# Fitting an antibody to a phage connector protein

The target was a phage gp6-like head-tail connector protein from Rhizobiaceae. Its binding site was a helical surface rich in charged residues and histidines, with a few nonpolar side chains. All structures and binding changes described here were predicted by computation, not observed in experiments.

Target sequence: MDQTRRFDDLDGGEAAGTARLNLEARMTVLEIVSITSLAMALDTSENANVDHAKGIASLILDTVHHRCRELGMTDEGSQSAHRYADELLSTALLSLYPNG

Starting antibody Fv: VH: DVQLQESGPSLVKPSQTLSLTCSVTGDSITSNEWSWIRKFPGNRLEYMGYVNRDGNTVYNPSLKSRISITRDTSKNQYYLDLNSVTTEDTATYYCANDSLAYWGQGTLVTVSA VL: DIVLTQSPATLSVTPGNSVSLSCRASQSVETILHWYQQKSHESPRLLIKYASLSMSGIPSRFSGSGSGTDFTLSINSVETEDFGMYFCQQDATSSLTFGGGTKLEIK

The predicted pose of the binder on its target:
Amino acid sequence: MDQTRRFDDLDGGEAAGTARLNLEARMTVLEIVSITSLAMALDTSENANVDHAKGIASLILDTVHHRCRELGMTDEGSQSAHRYADELLSTALLSLYPNG
Amino acid sequence: DVQLQESGPSLVKPSQTLSLTCSVTGDSITSNEWSWIRKFPGNRLEYMGYVNRDGNTVYNPSLKSRISITRDTSKNQYYLDLNSVTTEDTATYYCANDSLAYWGQGTLVTVSA
Amino acid sequence: DIVLTQSPATLSVTPGNSVSLSCRASQSVETILHWYQQKSHESPRLLIKYASLSMSGIPSRFSGSGSGTDFTLSINSVETEDFGMYFCQQDATSSLTFGGGTKLEIK
């Protein structure tokens, strides 16, 4: 994926590589922040912790699904969005409840 | 606490329009998306379509030429119209929310001459 | 359309034993597959969303697993109230479809 860059910063070859690296770094930070925030939100009670966390995960996935339909996304686009959300949620759930 | 209840005729003649009402309590009709599903004899389930929060509809392609889903926000109800029915449309019809977590009790509609 | 094939069509079990119900999709649905129970004269009851996420109030003896095309609903130590029909359902595409069902009956 090509990245936008600031024309006043660098020459063409290094500017394109730097912009892509910057975007990748920003996406990595957002991913870490999202997973950490999900783990904190999913850790709400001790007695029914995994069941409650699964309920929250289901609501998040439903919200992604509904929004993709509202935006008129293709089936492929919606599935890609679901896969990414599912990866984040699964990472958070495994960190809190490694045995399921 | 969301509750849905289907109502309408239990017998419809072939070639006529099957019309059903779903009454919703515990939620506003404009706050959610609302579906129709049917179960044929022999336990086969078919998703028919839904109406979204903006009043727009999405239909199962197999029914697209015959189906209409509408709503009346003042009555907190939504409706199914299925045109040109045949005996193959005999089924138990359910209304449900979009996540299919809340279902009505179902109403059997028989299409017979 | 994505065809969901459930097997077996009928599963006879003695209460107390464990069972597994299979759902196979004709193409990948990722994890966008859900499980329902329907007892005689009742509406479908949502058990599991997104392959493995159990709904609130569902007994812990019910669990779901799988991704892609192969999915399993497991019931550990079947109880008499568990007998009835079980359906899988996908909405990974705009054409939402159900499986043909598995009837769980007393042996």

Residues are numbered sequentially along each chain. Initially, the heavy chain met target His66 and Arg69, while the light chain spread from target Lys54 to Asp86. Each candidate was built from, and compared with, the best design so far, called the reference.

## 1. Heavy-chain R53K + light-chain E30H

This pair left predicted binding about the same and was not kept. In CDR-L1, His30 traded the glutamate's salt bridge to target Arg83 for packing against His82 and Arg83, possibly an even exchange. Heavy-chain residue 53 only grazed target Glu70, whether arginine or lysine.

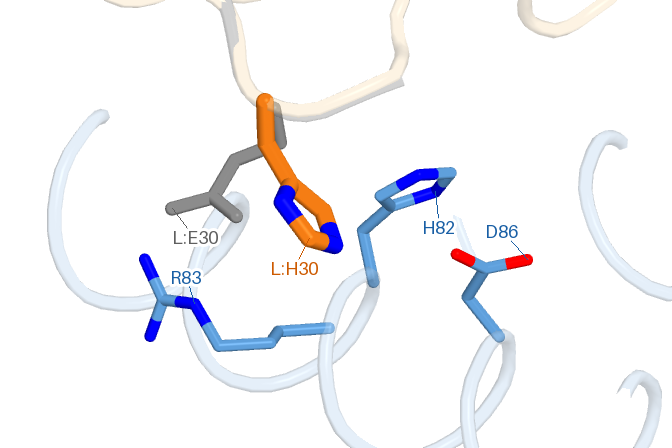
Light-chain E30H beside target His82, Arg83 and Asp86, with the old side chain gray, the new one orange and target residues blue. In every panel, a dashed line is a polar contact in that particular model; the discussion ignores those that don't recur across predictions.

## 2. Light-chain S52R

S52R was predicted to stabilize the complex, and the candidate became the reference. Ser52 in CDR-L2 had scarcely reached target Lys54, whereas arginine formed a salt bridge with target Asp86 and a hydrogen bond with Ser90. Its length and positive charge apparently put an underused position to work.

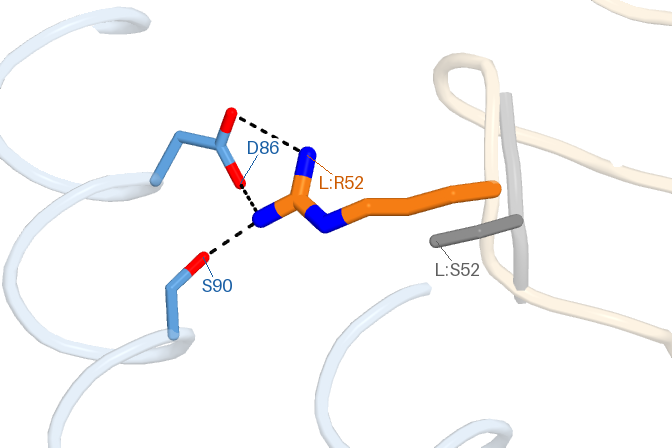
Light-chain S52R with target Asp86 and Ser90.

## 3. Heavy-chain Y50Q + light-chain S28T

The candidate was roughly level by the score, so the reference stood. Tyr50 in CDR-H2 had packed against and hydrogen-bonded to target Arg69, while glutamine made no lasting contact, suggesting that this ring was dispensable. Position 28 in CDR-L1 stayed at the fringe of target Gln79.

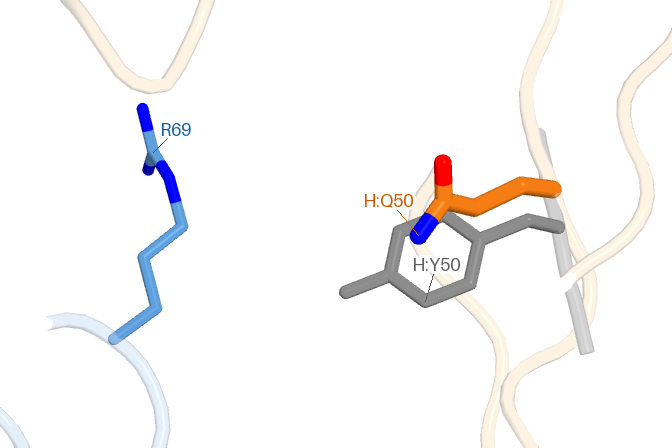
Heavy-chain Y50Q with target Arg69.

## 4. Light-chain L53F

L53F was expected neither to help nor to hurt and was set aside. Leu53 in CDR-L2 had rested against target Lys54, Ala57 and Ser58. Phenylalanine kept those neighbors and also reached Leu61 and Leu93, so broader nonpolar contact did not automatically bring an advantage.

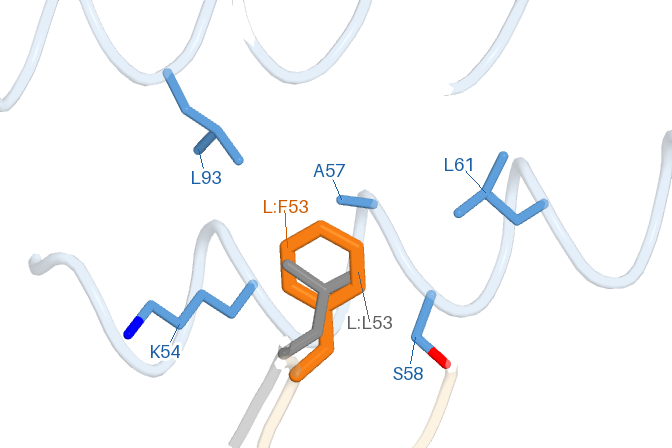
Light-chain L53F among target Lys54, Ala57, Ser58, Leu61 and Leu93.

## 5. Light-chain T31E + I32W

Together these substitutions were predicted to destabilize the complex greatly, and they were dropped. In CDR-L1, Thr31 had hydrogen-bonded to target His82 and Asp86, and Ile32 had leaned on His82. The variant could not be placed reliably. Glutamate may have repelled Asp86, or tryptophan may have crowded His82, but the effects were not separated.

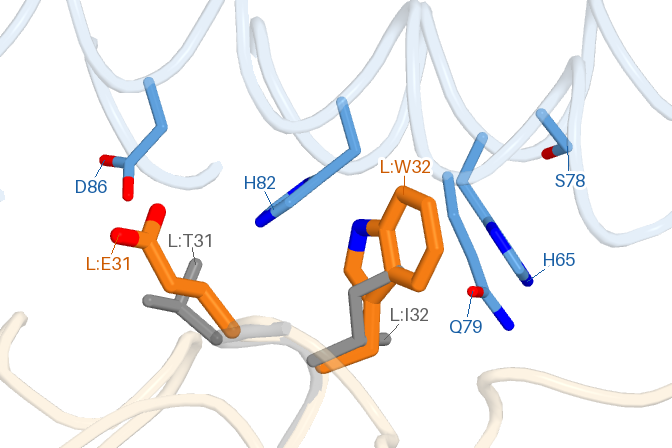
Light-chain T31E + I32W laid onto the reference pose, with target His65, Ser78, Gln79, His82 and Asp86.

## 6. Light-chain E30W + L53Q

This candidate was predicted to bind far more weakly and was discarded. It removed both Glu30, which had packed against target Gln79 and paired with Arg83, and Leu53, which had covered target Lys54, Ala57 and Ser58. No trustworthy arrangement emerged, leaving lost charge, added bulk and lost nonpolar packing as possible causes.

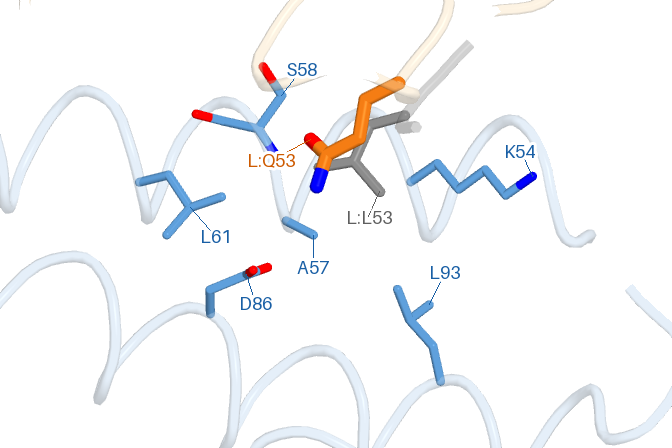
Light-chain L53Q with target Lys54, Ala57, Ser58, Leu61, Asp86 and Leu93.

## 7. Heavy-chain S99T + light-chain T31W

The pair was expected to hurt binding severely, and the reference remained. Ser99 in CDR-H3 had only brushed target Asp62, whereas light-chain Thr31 had hydrogen-bonded to target His82 and Asp86. Replacing that small polar residue with a bulky ring seemed the likelier cause, although neither change was tested alone and the variant's placement was uncertain.

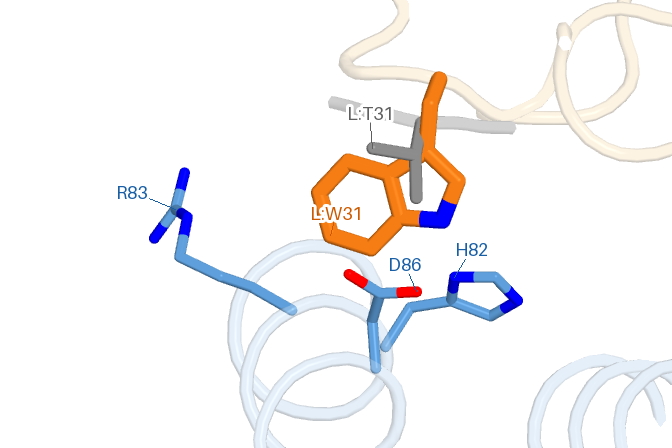
Light-chain T31W with target His82, Arg83 and Asp86.

## 8. Light-chain L96Y

Predicted binding hardly moved with L96Y, which was not adopted. Leu96 in CDR-L3 had lacked a consistent target partner, and tyrosine reached far enough to hydrogen-bond to target Arg69. Such a bond may only repay the cost of taking polar groups away from water.

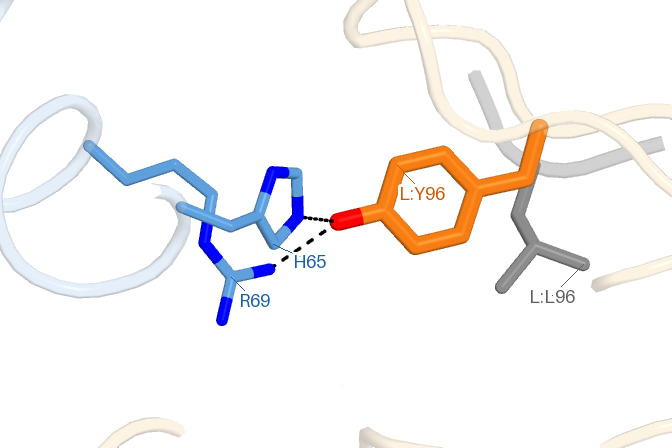
Light-chain L96Y with target His65 and Arg69.

## 9. Light-chain E30D + I32Q

This candidate was predicted to bind more tightly and became the reference. The shorter Asp30 preserved the salt bridge to target Arg83 but gave up packing against Gln79, while Gln32 lay against target His82 as isoleucine had. A backbone hydrogen bond to target Gln79 shifted from light-chain Ala92 to Ser28. CDR-L1 may have settled better on this polar surface, though neither substitution could be credited alone.

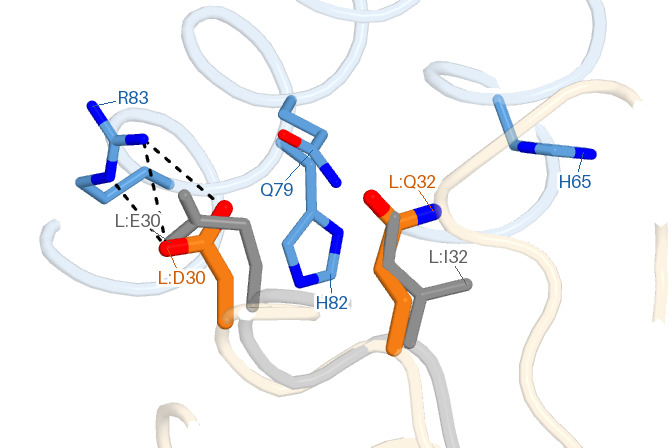
Light-chain E30D + I32Q with target His65, Gln79, His82 and Arg83.

## 10. Heavy-chain E33T

E33T was about equal by the score and was not retained. Threonine in CDR-H1 lost the glutamate's salt bridge to target Arg69, and heavy-chain Tyr50 also let go of that arginine. The backbones of light-chain Asp91 and Thr93 hydrogen-bonded to it instead, which may have compensated.

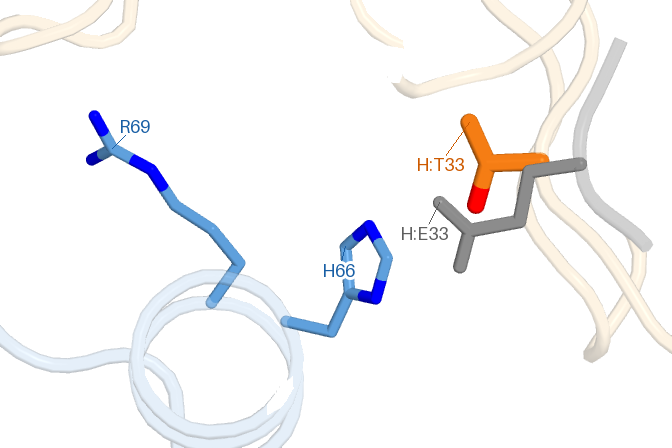
Heavy-chain E33T with target His66 and Arg69.

## 11. Light-chain S28R + L53T

These substitutions were predicted to destabilize the complex strongly and were rejected. Arg28 kept the backbone hydrogen bond to target Gln79 but brought positive charge near target Arg83. Thr53 still touched target Lys54 but lost leucine's packing against Ala57 and Ser58. Repulsion, poorer packing or both could have been responsible.

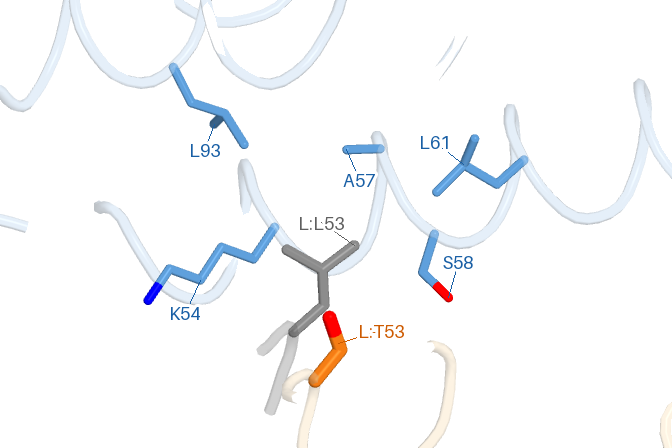
Light-chain L53T with target Lys54, Ala57, Ser58, Leu61 and Leu93.

## 12. Heavy-chain S99N + light-chain S28V

No clear change in binding was predicted, so the reference stayed. Heavy-chain Asn99 turned a marginal contact with target Asp62 into a hydrogen bond, without evident benefit. Light-chain Val28 preserved the bond to target Gln79, which used the backbone and so did not need serine's hydroxyl.

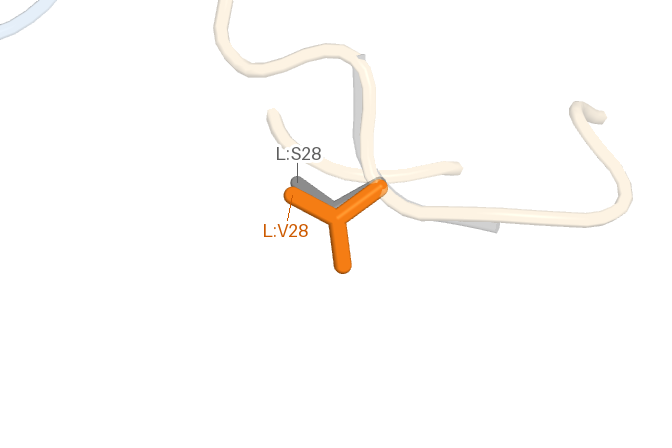
Light-chain S28V, with no target residue near enough to be drawn.

## 13. Light-chain L53R

With L53R, the antibody was predicted to bind far more weakly, and the change was abandoned. Leucine had packed against target Lys54, Ala57 and Ser58, whereas the arginine variant had no dependable placement. A positive side chain probably suited this partly nonpolar patch poorly, especially beside a lysine. The candidates carrying glutamine or threonine here were also consistent with a need for hydrophobic packing.

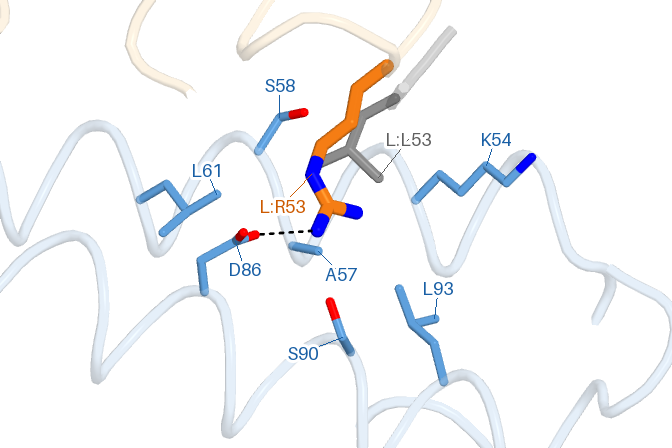
Light-chain L53R with target Lys54, Ala57, Ser58, Leu61, Asp86, Ser90 and Leu93.

## 14. Light-chain V29S

V29S was expected to be neutral and was not carried forward. Val29 in CDR-L1 had only skimmed target Gln79, and serine made no persistent contact, so there was apparently little to lose.

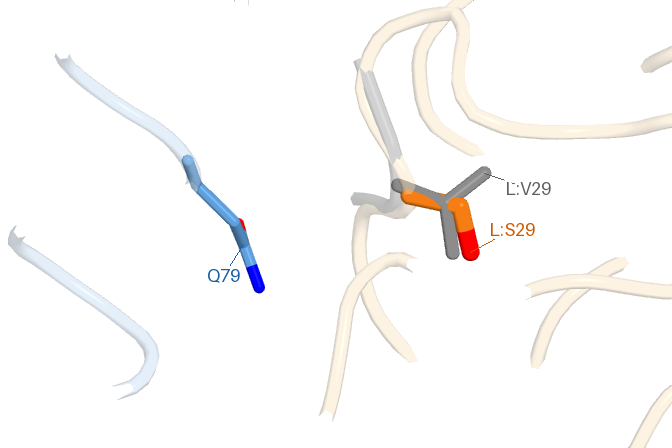
Light-chain V29S with target Gln79.

## 15. Light-chain Q32H

Q32H was inferior by the score, and glutamine stayed. Histidine kept the packing against target His82 and added His65, while light-chain Asp91 switched from packing against His65 to a backbone hydrogen bond with it. Backbone bonds from light-chain Ser28 to target Gln79 and from light-chain Ser94 to target Asp75 disappeared. The rigid ring may have gained local contact at the expense of the surrounding loops.

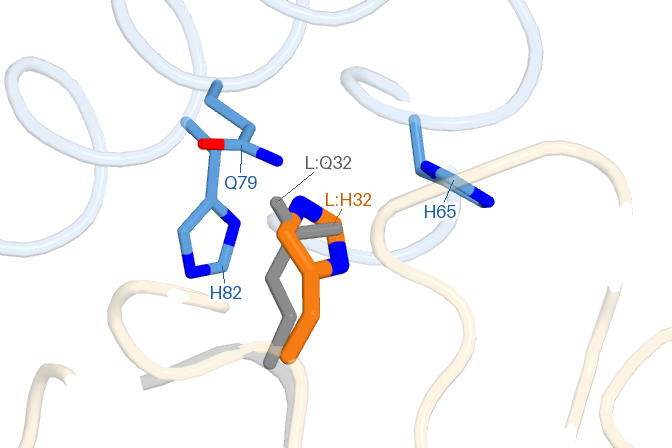
Light-chain Q32H with target His65, Gln79 and His82.

## 16. Light-chain L53F + L96Y

The combination was predicted to stabilize the complex and became the reference. Phe53 packed against target Lys54, Ala57 and Leu93, giving up leucine's contact with Ser58. Where Leu96 had lacked a steady partner, Tyr96 hydrogen-bonded to target His65 and Arg69 and lay against His65. Each substitution had been neutral alone, but before E30D + I32Q was adopted. The gain could therefore have reflected their pairing, the altered CDR-L1, or both.

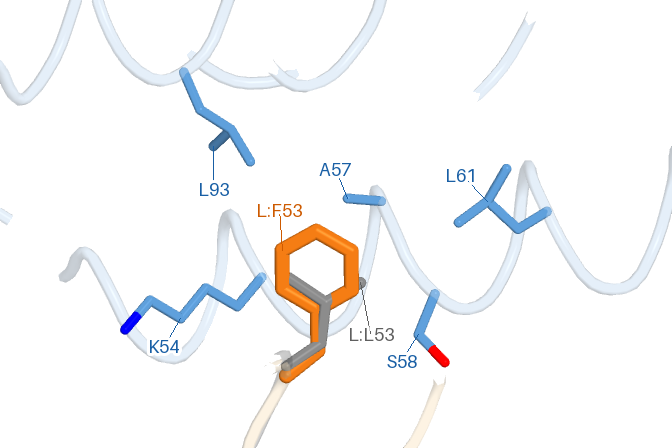
Light-chain L53F with target Lys54, Ala57, Ser58, Leu61 and Leu93.

## The resulting design

Candidate 16 was the best overall, far superior to the start by the score, although its modelled interface was only moderately certain. It carried light-chain E30D + I32Q + S52R + L53F + L96Y and an unchanged heavy chain.

Final sequence: VH: DVQLQESGPSLVKPSQTLSLTCSVTGDSITSNEWSWIRKFPGNRLEYMGYVNRDGNTVYNPSLKSRISITRDTSKNQYYLDLNSVTTEDTATYYCANDSLAYWGQGTLVTVSA VL: DIVLTQSPATLSVTPGNSVSLSCRASQSVDTQLHWYQQKSHESPRLLIKYARFSMSGIPSRFSGSGSGTDFTLSINSVETEDFGMYFCQQDATSSYTFGGGTKLEIK

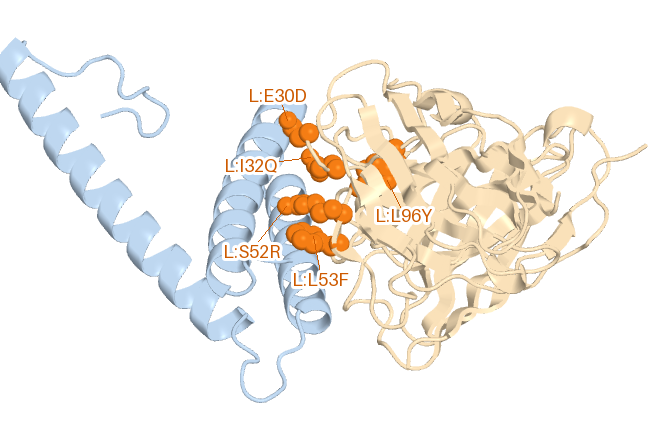
The whole final complex, with the target pale blue, the binder pale orange and side chains that differ from the start as orange spheres.

## What this target wants from a binder

The predictions favored an interface carried mainly by the light chain. In CDR-L2, they favored a long positive side chain at 52, reaching target Asp86 and Ser90, which was the only gain traced to a single substitution. Next to it, they favored leucine or phenylalanine at 53, against target Lys54 and Ala57. Light-chain Lys49 and Tyr50 engaged target Asp62 but were never varied.

In CDR-L1, the preferred arrangement had an acid at 30 facing target Arg83, a small hydrogen-bonding threonine at 31 by His82 and Asp86, and glutamine at 32 against His82. In CDR-L3, Tyr96 linked target His65 and Arg69, with a benefit seen only alongside other substitutions. Heavy-chain Glu33 and Tyr50 also held target Arg69, but each appeared replaceable.

The clearest things to avoid were light-chain Arg53 and, less severely, His32. Paired substitutions also cast doubt on light-chain glutamine or threonine at 53, glutamate at 31, tryptophan at 30 through 32, and arginine at 28 near target Arg83. An extra contact alone often brought no predicted gain, so each one is best weighed against what changes around it.